# Substitutions in a nanobody against a DUF7352 domain-containing protein

The target was a DUF7352 domain-containing protein from Bacillota.

Target sequence: MRTIYKYPLETADTQIIEVPGIFGFGNSFNKQFLCIDVQYGAPCLWCVVDTDSKQKRKIKLRIVGTGNPMPEFLGNEDYLGSYQLLEGQFVGHIFVEDIIEE

Starting nanobody, numbered sequentially rather than by an antibody scheme: QVQLQESGGGLVQAGGSLRLSCAASGNISKAVSTGWYRQAPGKERELVASILSIGFEYYADSVKGRFTISRDNAKNTVYLQMNSLKPEDTAVYYCAALLIISTGGGPGEGEPYRYWGQGTQVTVSS

Structure prediction before any mutation:
Amino acid sequence: MRTIYKYPLETADTQIIEVPGIFGFGNSFNKQFLCIDVQYGAPCLWCVVDTDSKQKRKIKLRIVGTGNPMPEFLGNEDYLGSYQLLEGQFVGHIFVEDIIEE
Amino acid sequence: QVQLQESGGGLVQAGGSLRLSCAASGNISKAVSTGWYRQAPGKERELVASILSIGFEYYADSVKGRFTISRDNAKNTVYLQMNSLKPEDTAVYYCAALLIISTGGGPGEGEPYRYWGQGTQVTVSS
């Protein structure tokens, strides 16, 4: 079944989420990552998933704070969105760092 | 699941120092945030200091430069060093930790949940 999962996120530099099935409709792979928002003080990522998929993909996420050095291996096209905590005093920018097959 | 216990409160003269400790019964090293709130009589609870898992520290303007938050992950403990205390710092101080807890064990099944301690009284005499 195609549905939408919520992934509450750690505020660590990196973390891995497991996404059941990752779909591209044509060349729309990144469009499975819908938005980033904050619920109850925690950043969350919403994704389109397929709950019938037997394959899960591990997505390594990287958070870069505003004003902090961006790793050279990250491209602007890897960007998923941003969130604000502490009434805007901390802004985290989320990138896909790696997609780990199997 | 996680229990938080504050200690280190008490009576102190203005200009003095106290160190508050918050011991956790579970792992708080990956908490979204861990911090200290305070509530004076007749006032709303306010955030005093917070530390994010990435290490970003926040301080309320009223305590900036006087208070320091720190974390010892090996001891599952968060500290608040309070220096140059003023009578207006008198309050019950609460430890809080915002964690992501599993609600069903599947991917995307976590929920944010904030745990609170019972509070410790800090009284600053003039």

All structures and binding outcomes here were predicted by computation, and none was measured in an assay.

## E111W

E111, in the nanobody's CDR3, formed a salt bridge with target K6. Given tryptophan in its place, the variant was expected to fall short of the starting design in binding the target.

The variant could not be placed reliably, so there were no new contacts to read. Tryptophan removed the negative charge and added a large ring, and either could have been responsible. The simplest inference was that the lysine favored an acidic partner.

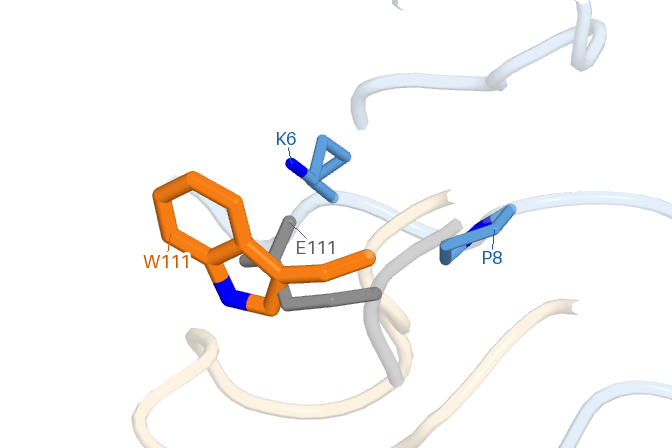
E111W near target K6 and P8, with the variant laid onto the earlier pose; in the close-ups the old side chain is gray, the new one orange and the target's residues blue. These views use one predicted model apiece and draw its polar contacts as dashes; the text counts only contacts that most of the models share.

## V32F, E57K and S102V

V32, in CDR1, made a backbone hydrogen bond to target T11 and rested against target A42. Neither E57 in CDR2 nor S102 in CDR3 touched the target consistently. Predicted binding after these three substitutions was worse than that of the current lead, still the starting design.

No dependable binding mode emerged. A phenyl ring might have crowded the space that valine occupied, but the charge reversal at 57 and the lost hydroxyl at 102 came with it, so none could be blamed alone.

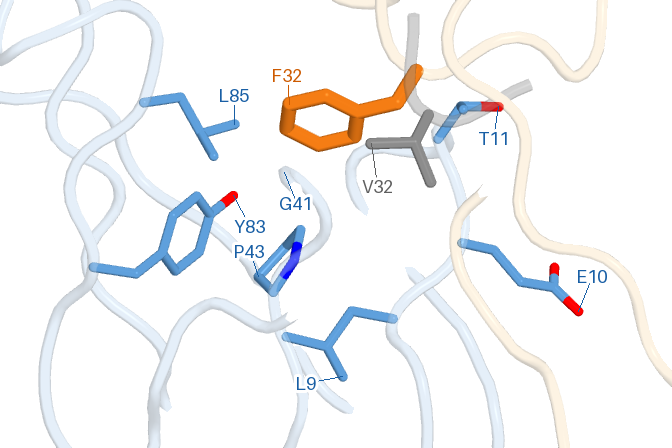
V32F with target L9, E10, T11, G41, P43, Y83 and L85.

## F56L

F56, in CDR2, lay against target L86, Q89 and F90. In the prediction, replacing it with leucine amounted to a downgrade in binding.

The position of the nanobody became uncertain. Leucine kept the hydrophobic character but was smaller and lacked a flat face, which suggested that this patch needed the reach or shape of the phenyl ring as well as its greasiness.

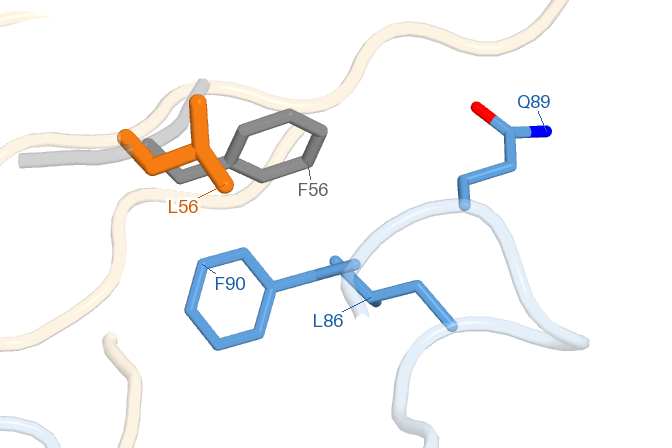
F56L beside target L86, Q89 and F90, with the variant laid onto the earlier pose.

## L52K

L52, also in CDR2, nestled among target L85, L86 and F90. With lysine there, the nanobody was predicted to be a worse binder.

It found no well-defined seat on the target. All of the leucine's partners were nonpolar, so lysine probably disturbed a close fit while bringing a charge that none of them could satisfy.

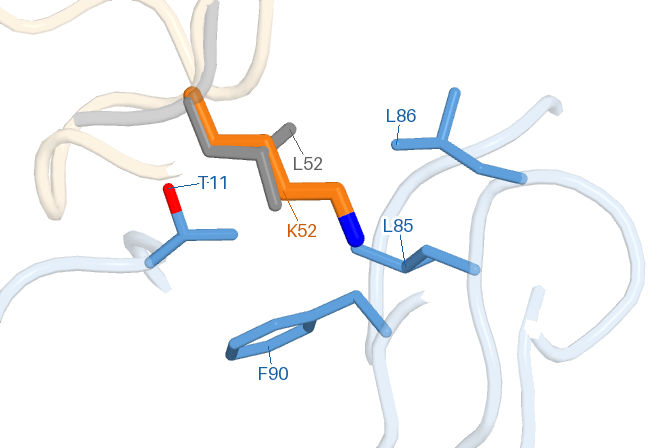
L52K with target T11, L85, L86 and F90, the variant laid onto the earlier pose.

## S53D

This substitution put aspartate in place of CDR2 residue S53, which touched target T11 and hydrogen-bonded to it through the backbone. The modelled hold on the target was neither appreciably tighter nor looser.

The nanobody did shift, however. D53 lay against target L86 instead of T11, while nanobody K30 left target E10 and V32 lost its contacts with target T11 and A42. The altered arrangement apparently made up for these losses, although the contacts did not show how. The substitution was not carried forward.

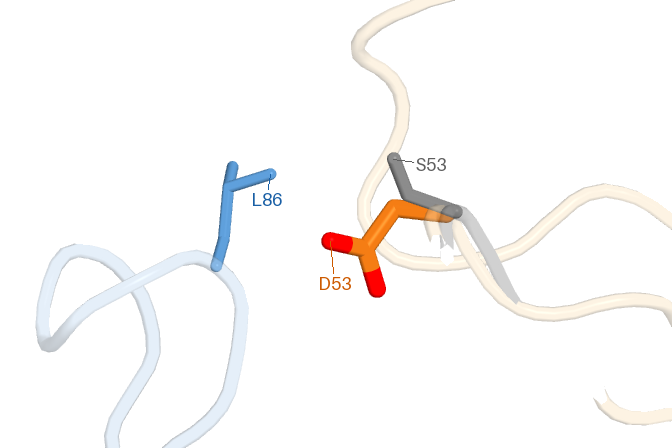
S53D near target L86, with the old binder laid onto the new pose.

## L52I

The next variant returned to L52 and its nonpolar partners, target L85, L86 and F90. Given isoleucine, it was expected to bind less well than the current lead.

No trustworthy model of the complex resulted. Isoleucine matches leucine in size and is similarly hydrophobic, but branches closer to the backbone. Charge therefore could not explain both results at 52, and the site seemed to be selecting for leucine's particular shape.

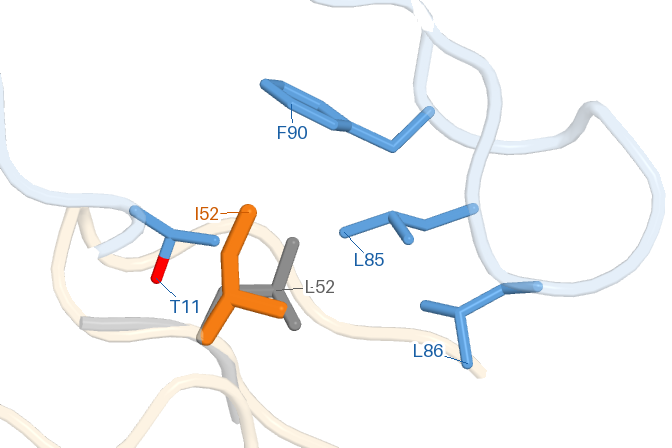
L52I with target T11, L85, L86 and F90.

## V32L

Here V32, which contacted target T11 and A42 from CDR1, was changed on its own. Computed binding with leucine was poorer than that of the current lead.

The docking was again uncertain. Leucine could in principle have made the same backbone hydrogen bond, so its extra length or different branching was the likelier problem. A tight space beside target A42 would also fit the earlier variant containing V32F, though that one carried other substitutions.

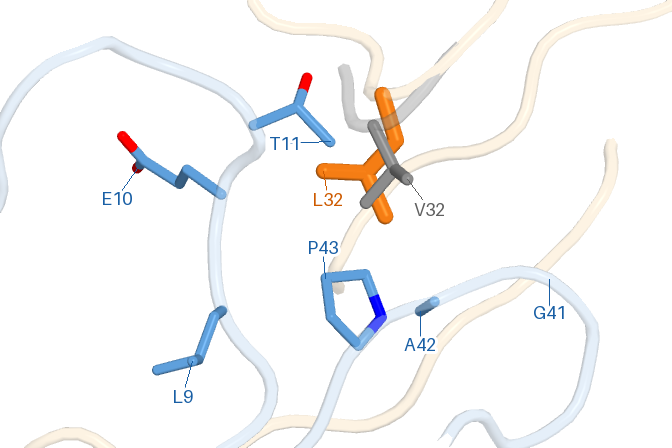
V32L with target L9, E10, T11, G41, A42 and P43.

## Y58M

Y58, in CDR2, leaned on target L86 and Q89. Methionine there came out as an essentially neutral substitution for predicted binding.

M58 kept both partners and also reached target L85. Nanobody L47 met target L86, Y59 made a backbone hydrogen bond to target Q89, and S53 traded its packing against target T11 for a hydrogen bond. Meanwhile L52 lost target L86, and I54 lost its main-chain hydrogen bond with target T11. The gains and losses seemed to cancel, suggesting that a flexible hydrophobic chain could stand in for this ring. The current lead kept its tyrosine.

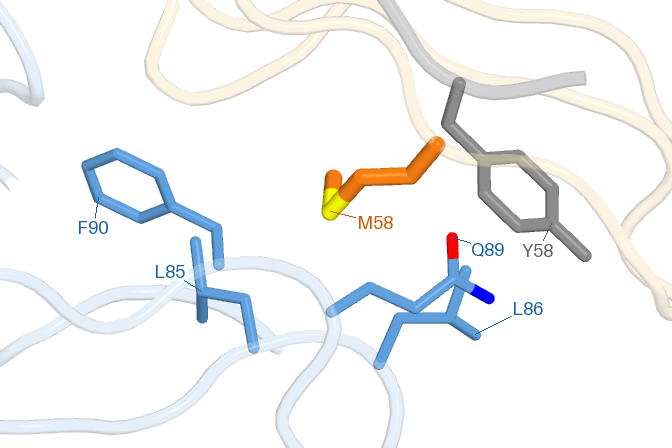
Y58M with target L85, L86, Q89 and F90.

## L98K

L98, near the start of CDR3, covered target G41 and A42. The lysine variant was a weaker binder in the model.

Its orientation on the target was unresolved. Glycine and alanine present a surface close to the backbone, with no opposite charge to offer, so a long, charged side chain may have been hard to accommodate.

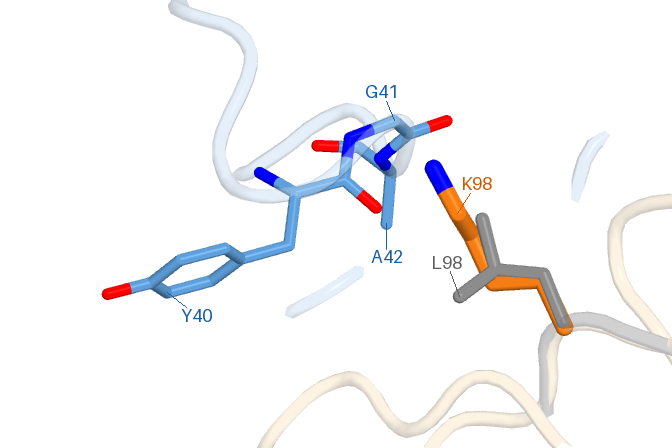
L98K near target Y40, G41 and A42, with the variant laid onto the earlier pose.

## L98F

The same leucine over target G41 and A42 was then changed to phenylalanine. The predicted effect was a looser grip on the target.

This variant also lacked a credible placement. Because phenylalanine preserved hydrophobicity, the more plausible link with L98K was size: both side chains extend further than leucine.

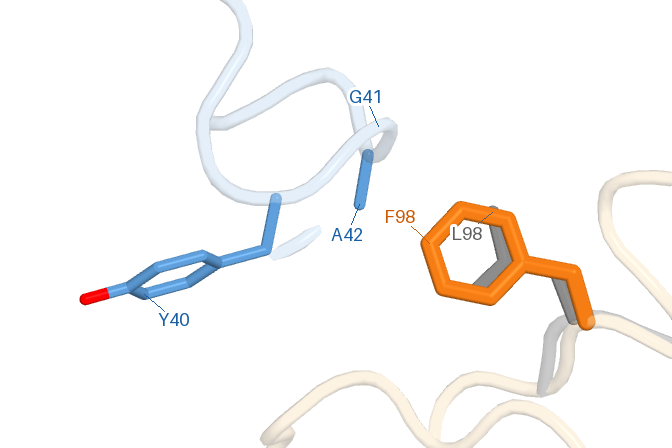
L98F with target Y40, G41 and A42.

## F56H

Histidine was tried in place of F56, the CDR2 ring against target L86, Q89 and F90. The variant was expected to trail the current lead in binding.

Its interface could not be established. Histidine retained a flat aromatic ring, but a smaller and more polar one. Together with F56L, this suggested that the patch favored a side chain that was large, flat and nonpolar at once.

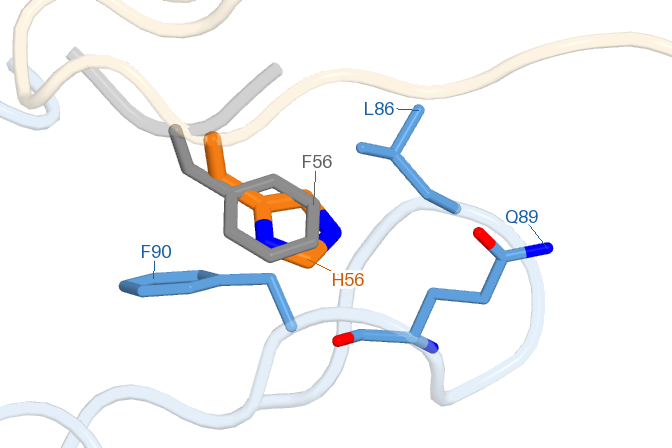
F56H with target L86, Q89 and F90.

## L98N

Asparagine was the next replacement for L98, the CDR3 contact with target G41 and A42. Predicted binding was roughly on par with that of the current lead.

N98 lay against target Y40 instead. Nanobody R114 also reached Y40, P112 touched target Q39, and I54 packed against target T11. In exchange, K30 left target E10, and V32 and S53 lost their backbone hydrogen bonds to T11. Asparagine is polar but close to leucine in length, so the variants at 98 together pointed more to a size limit than to a need for hydrophobicity. Leucine was retained.

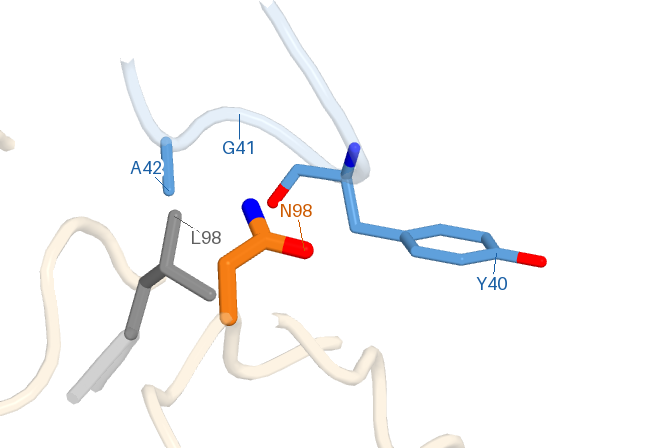
L98N with target Y40, G41 and A42.

## G108W

G108, in a glycine-rich stretch of CDR3, only grazed target K6 and Y7. Tryptophan there counted as an upgrade to predicted binding.

W108 lay against target K6. On either side of it, nanobody P107 and E109 formed main-chain hydrogen bonds with K6, and E109 also touched target Y7. The indole probably covered the lysine's aliphatic stem, and replacing a glycine may have steadied the loop along the target strand. This variant became the current lead.

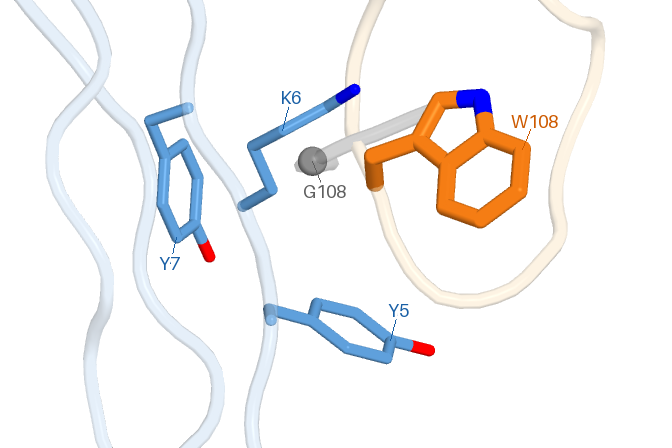
G108W with target Y5, K6 and Y7.

## I54N

I54, in CDR2, shared a main-chain hydrogen bond with target T11 and touched target D13 and F90. With asparagine substituted into the W108 lead, the prediction was a far better binder.

N54 kept the main-chain bond, added a hydrogen bond from its side chain to the T11 backbone, and lay against target A12 rather than D13 and F90. A small amide probably suited this loop because it could satisfy a backbone polar group, which isoleucine's side chain could not. Removing a hydrophobic group from beside the acidic D13 may also have helped. The variant, carrying N54 and W108, became the current lead.

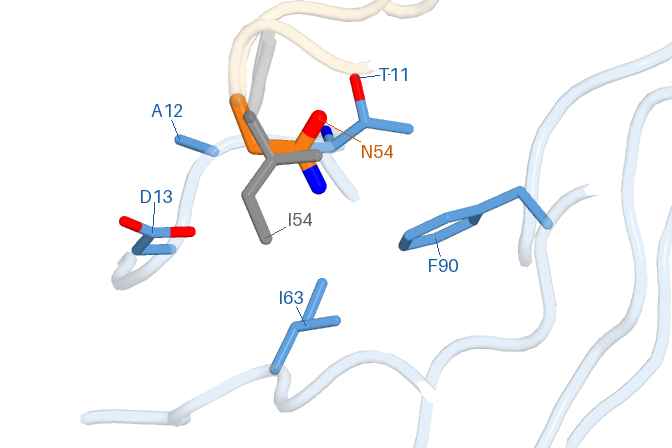
I54N with target T11, A12, D13, I63 and F90.

## K30G

K30, in CDR1, lay alongside target E10 and was now changed to glycine. The computed hold on the target was far looser than that of the current lead.

No convincing arrangement of the complex remained. Glycine removed the packing and a positive charge near the glutamate, and could also have made CDR1 more flexible. The S53D and L98N variants had lost the same contact without an overall penalty, so loop conformation may have mattered as much as the contact itself. K30 stayed.

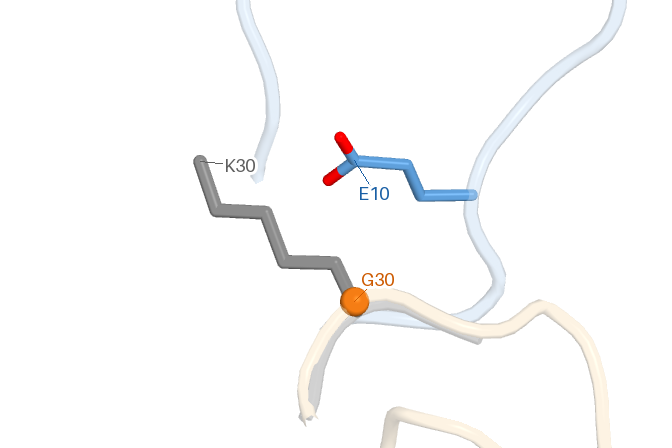
K30G near target E10, with the variant laid onto the earlier pose.

## G105P, W108G and G110K

These substitutions all fell in CDR3. G105 had no persistent target contact, W108 lay against target K6, and G110 just brushed target K6 and P8. Given all three, the variant was expected to surpass the current lead in binding.

P105 still made no steady contact, the restored G108 only skimmed target Y5 and K6, and K110 lay against target P8. Nanobody P107 lost its main-chain bond to target K6 but reached target P20. Further away, S53 gained a hydrogen bond to the backbone of target A12, and L52 packed against target T11 as V32 and S53 ceased to.

Proline may have stiffened the loop while lysine supplied a new packing surface, but no substitution could be credited alone. The tryptophan, helpful earlier, was dispensable in this combination. This variant became the current lead.

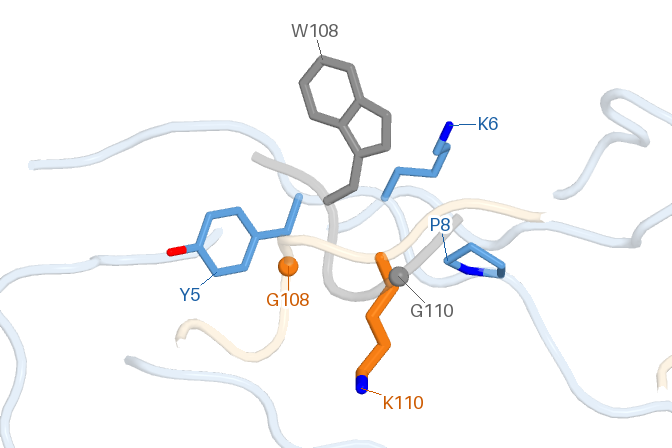
G110K and W108G with target Y5, K6 and P8.

## What the target favored

The best design overall carried I54N, G105P and G110K. It was predicted to bind far better than the starting nanobody, although its modelled interface was only moderately certain.

Final sequence: QVQLQESGGGLVQAGGSLRLSCAASGNISKAVSTGWYRQAPGKERELVASILSNGFEYYADSVKGRFTISRDNAKNTVYLQMNSLKPEDTAVYYCAALLIISTGPGPGEKEPYRYWGQGTQVTVSS

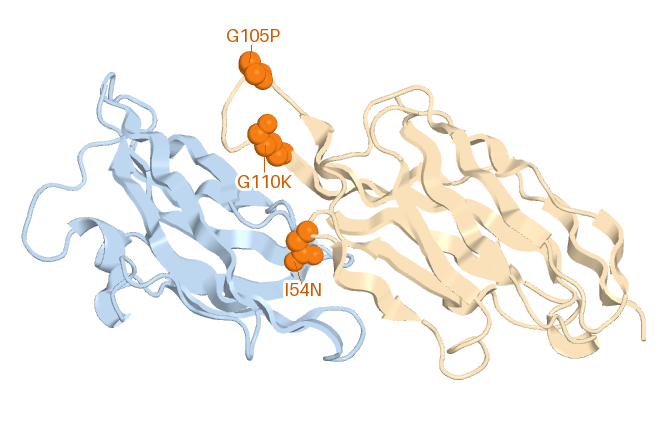
The whole final complex, with the target pale blue, the binder pale orange and the side chains that differ from the start as orange spheres.

The predictions favored hydrogen bonding to the target loop at T11 and A12, supplied by nanobody V32, S53 and N54. Asparagine at 54 gave the largest gain from a single substitution. Against the patch of target L85, L86, Q89 and F90, they favored leucine at 52 and phenylalanine at 56, while 58 accepted tyrosine or methionine. Near target G41 and A42 they favored compact side chains: valine at 32, and leucine or asparagine at 98.

They also favored keeping nanobody K30 beside target E10 and the acidic E111 opposite target K6. CDR3 covered the neighboring surface through I100, P107, K110 and P112, with P105 and K110 supported only as part of a combination. The changes to avoid, on these predictions, were added bulk at 32 or 98, glycine at 30, tryptophan at 111, a charge at 52, and even seemingly conservative replacements at 52 or 56.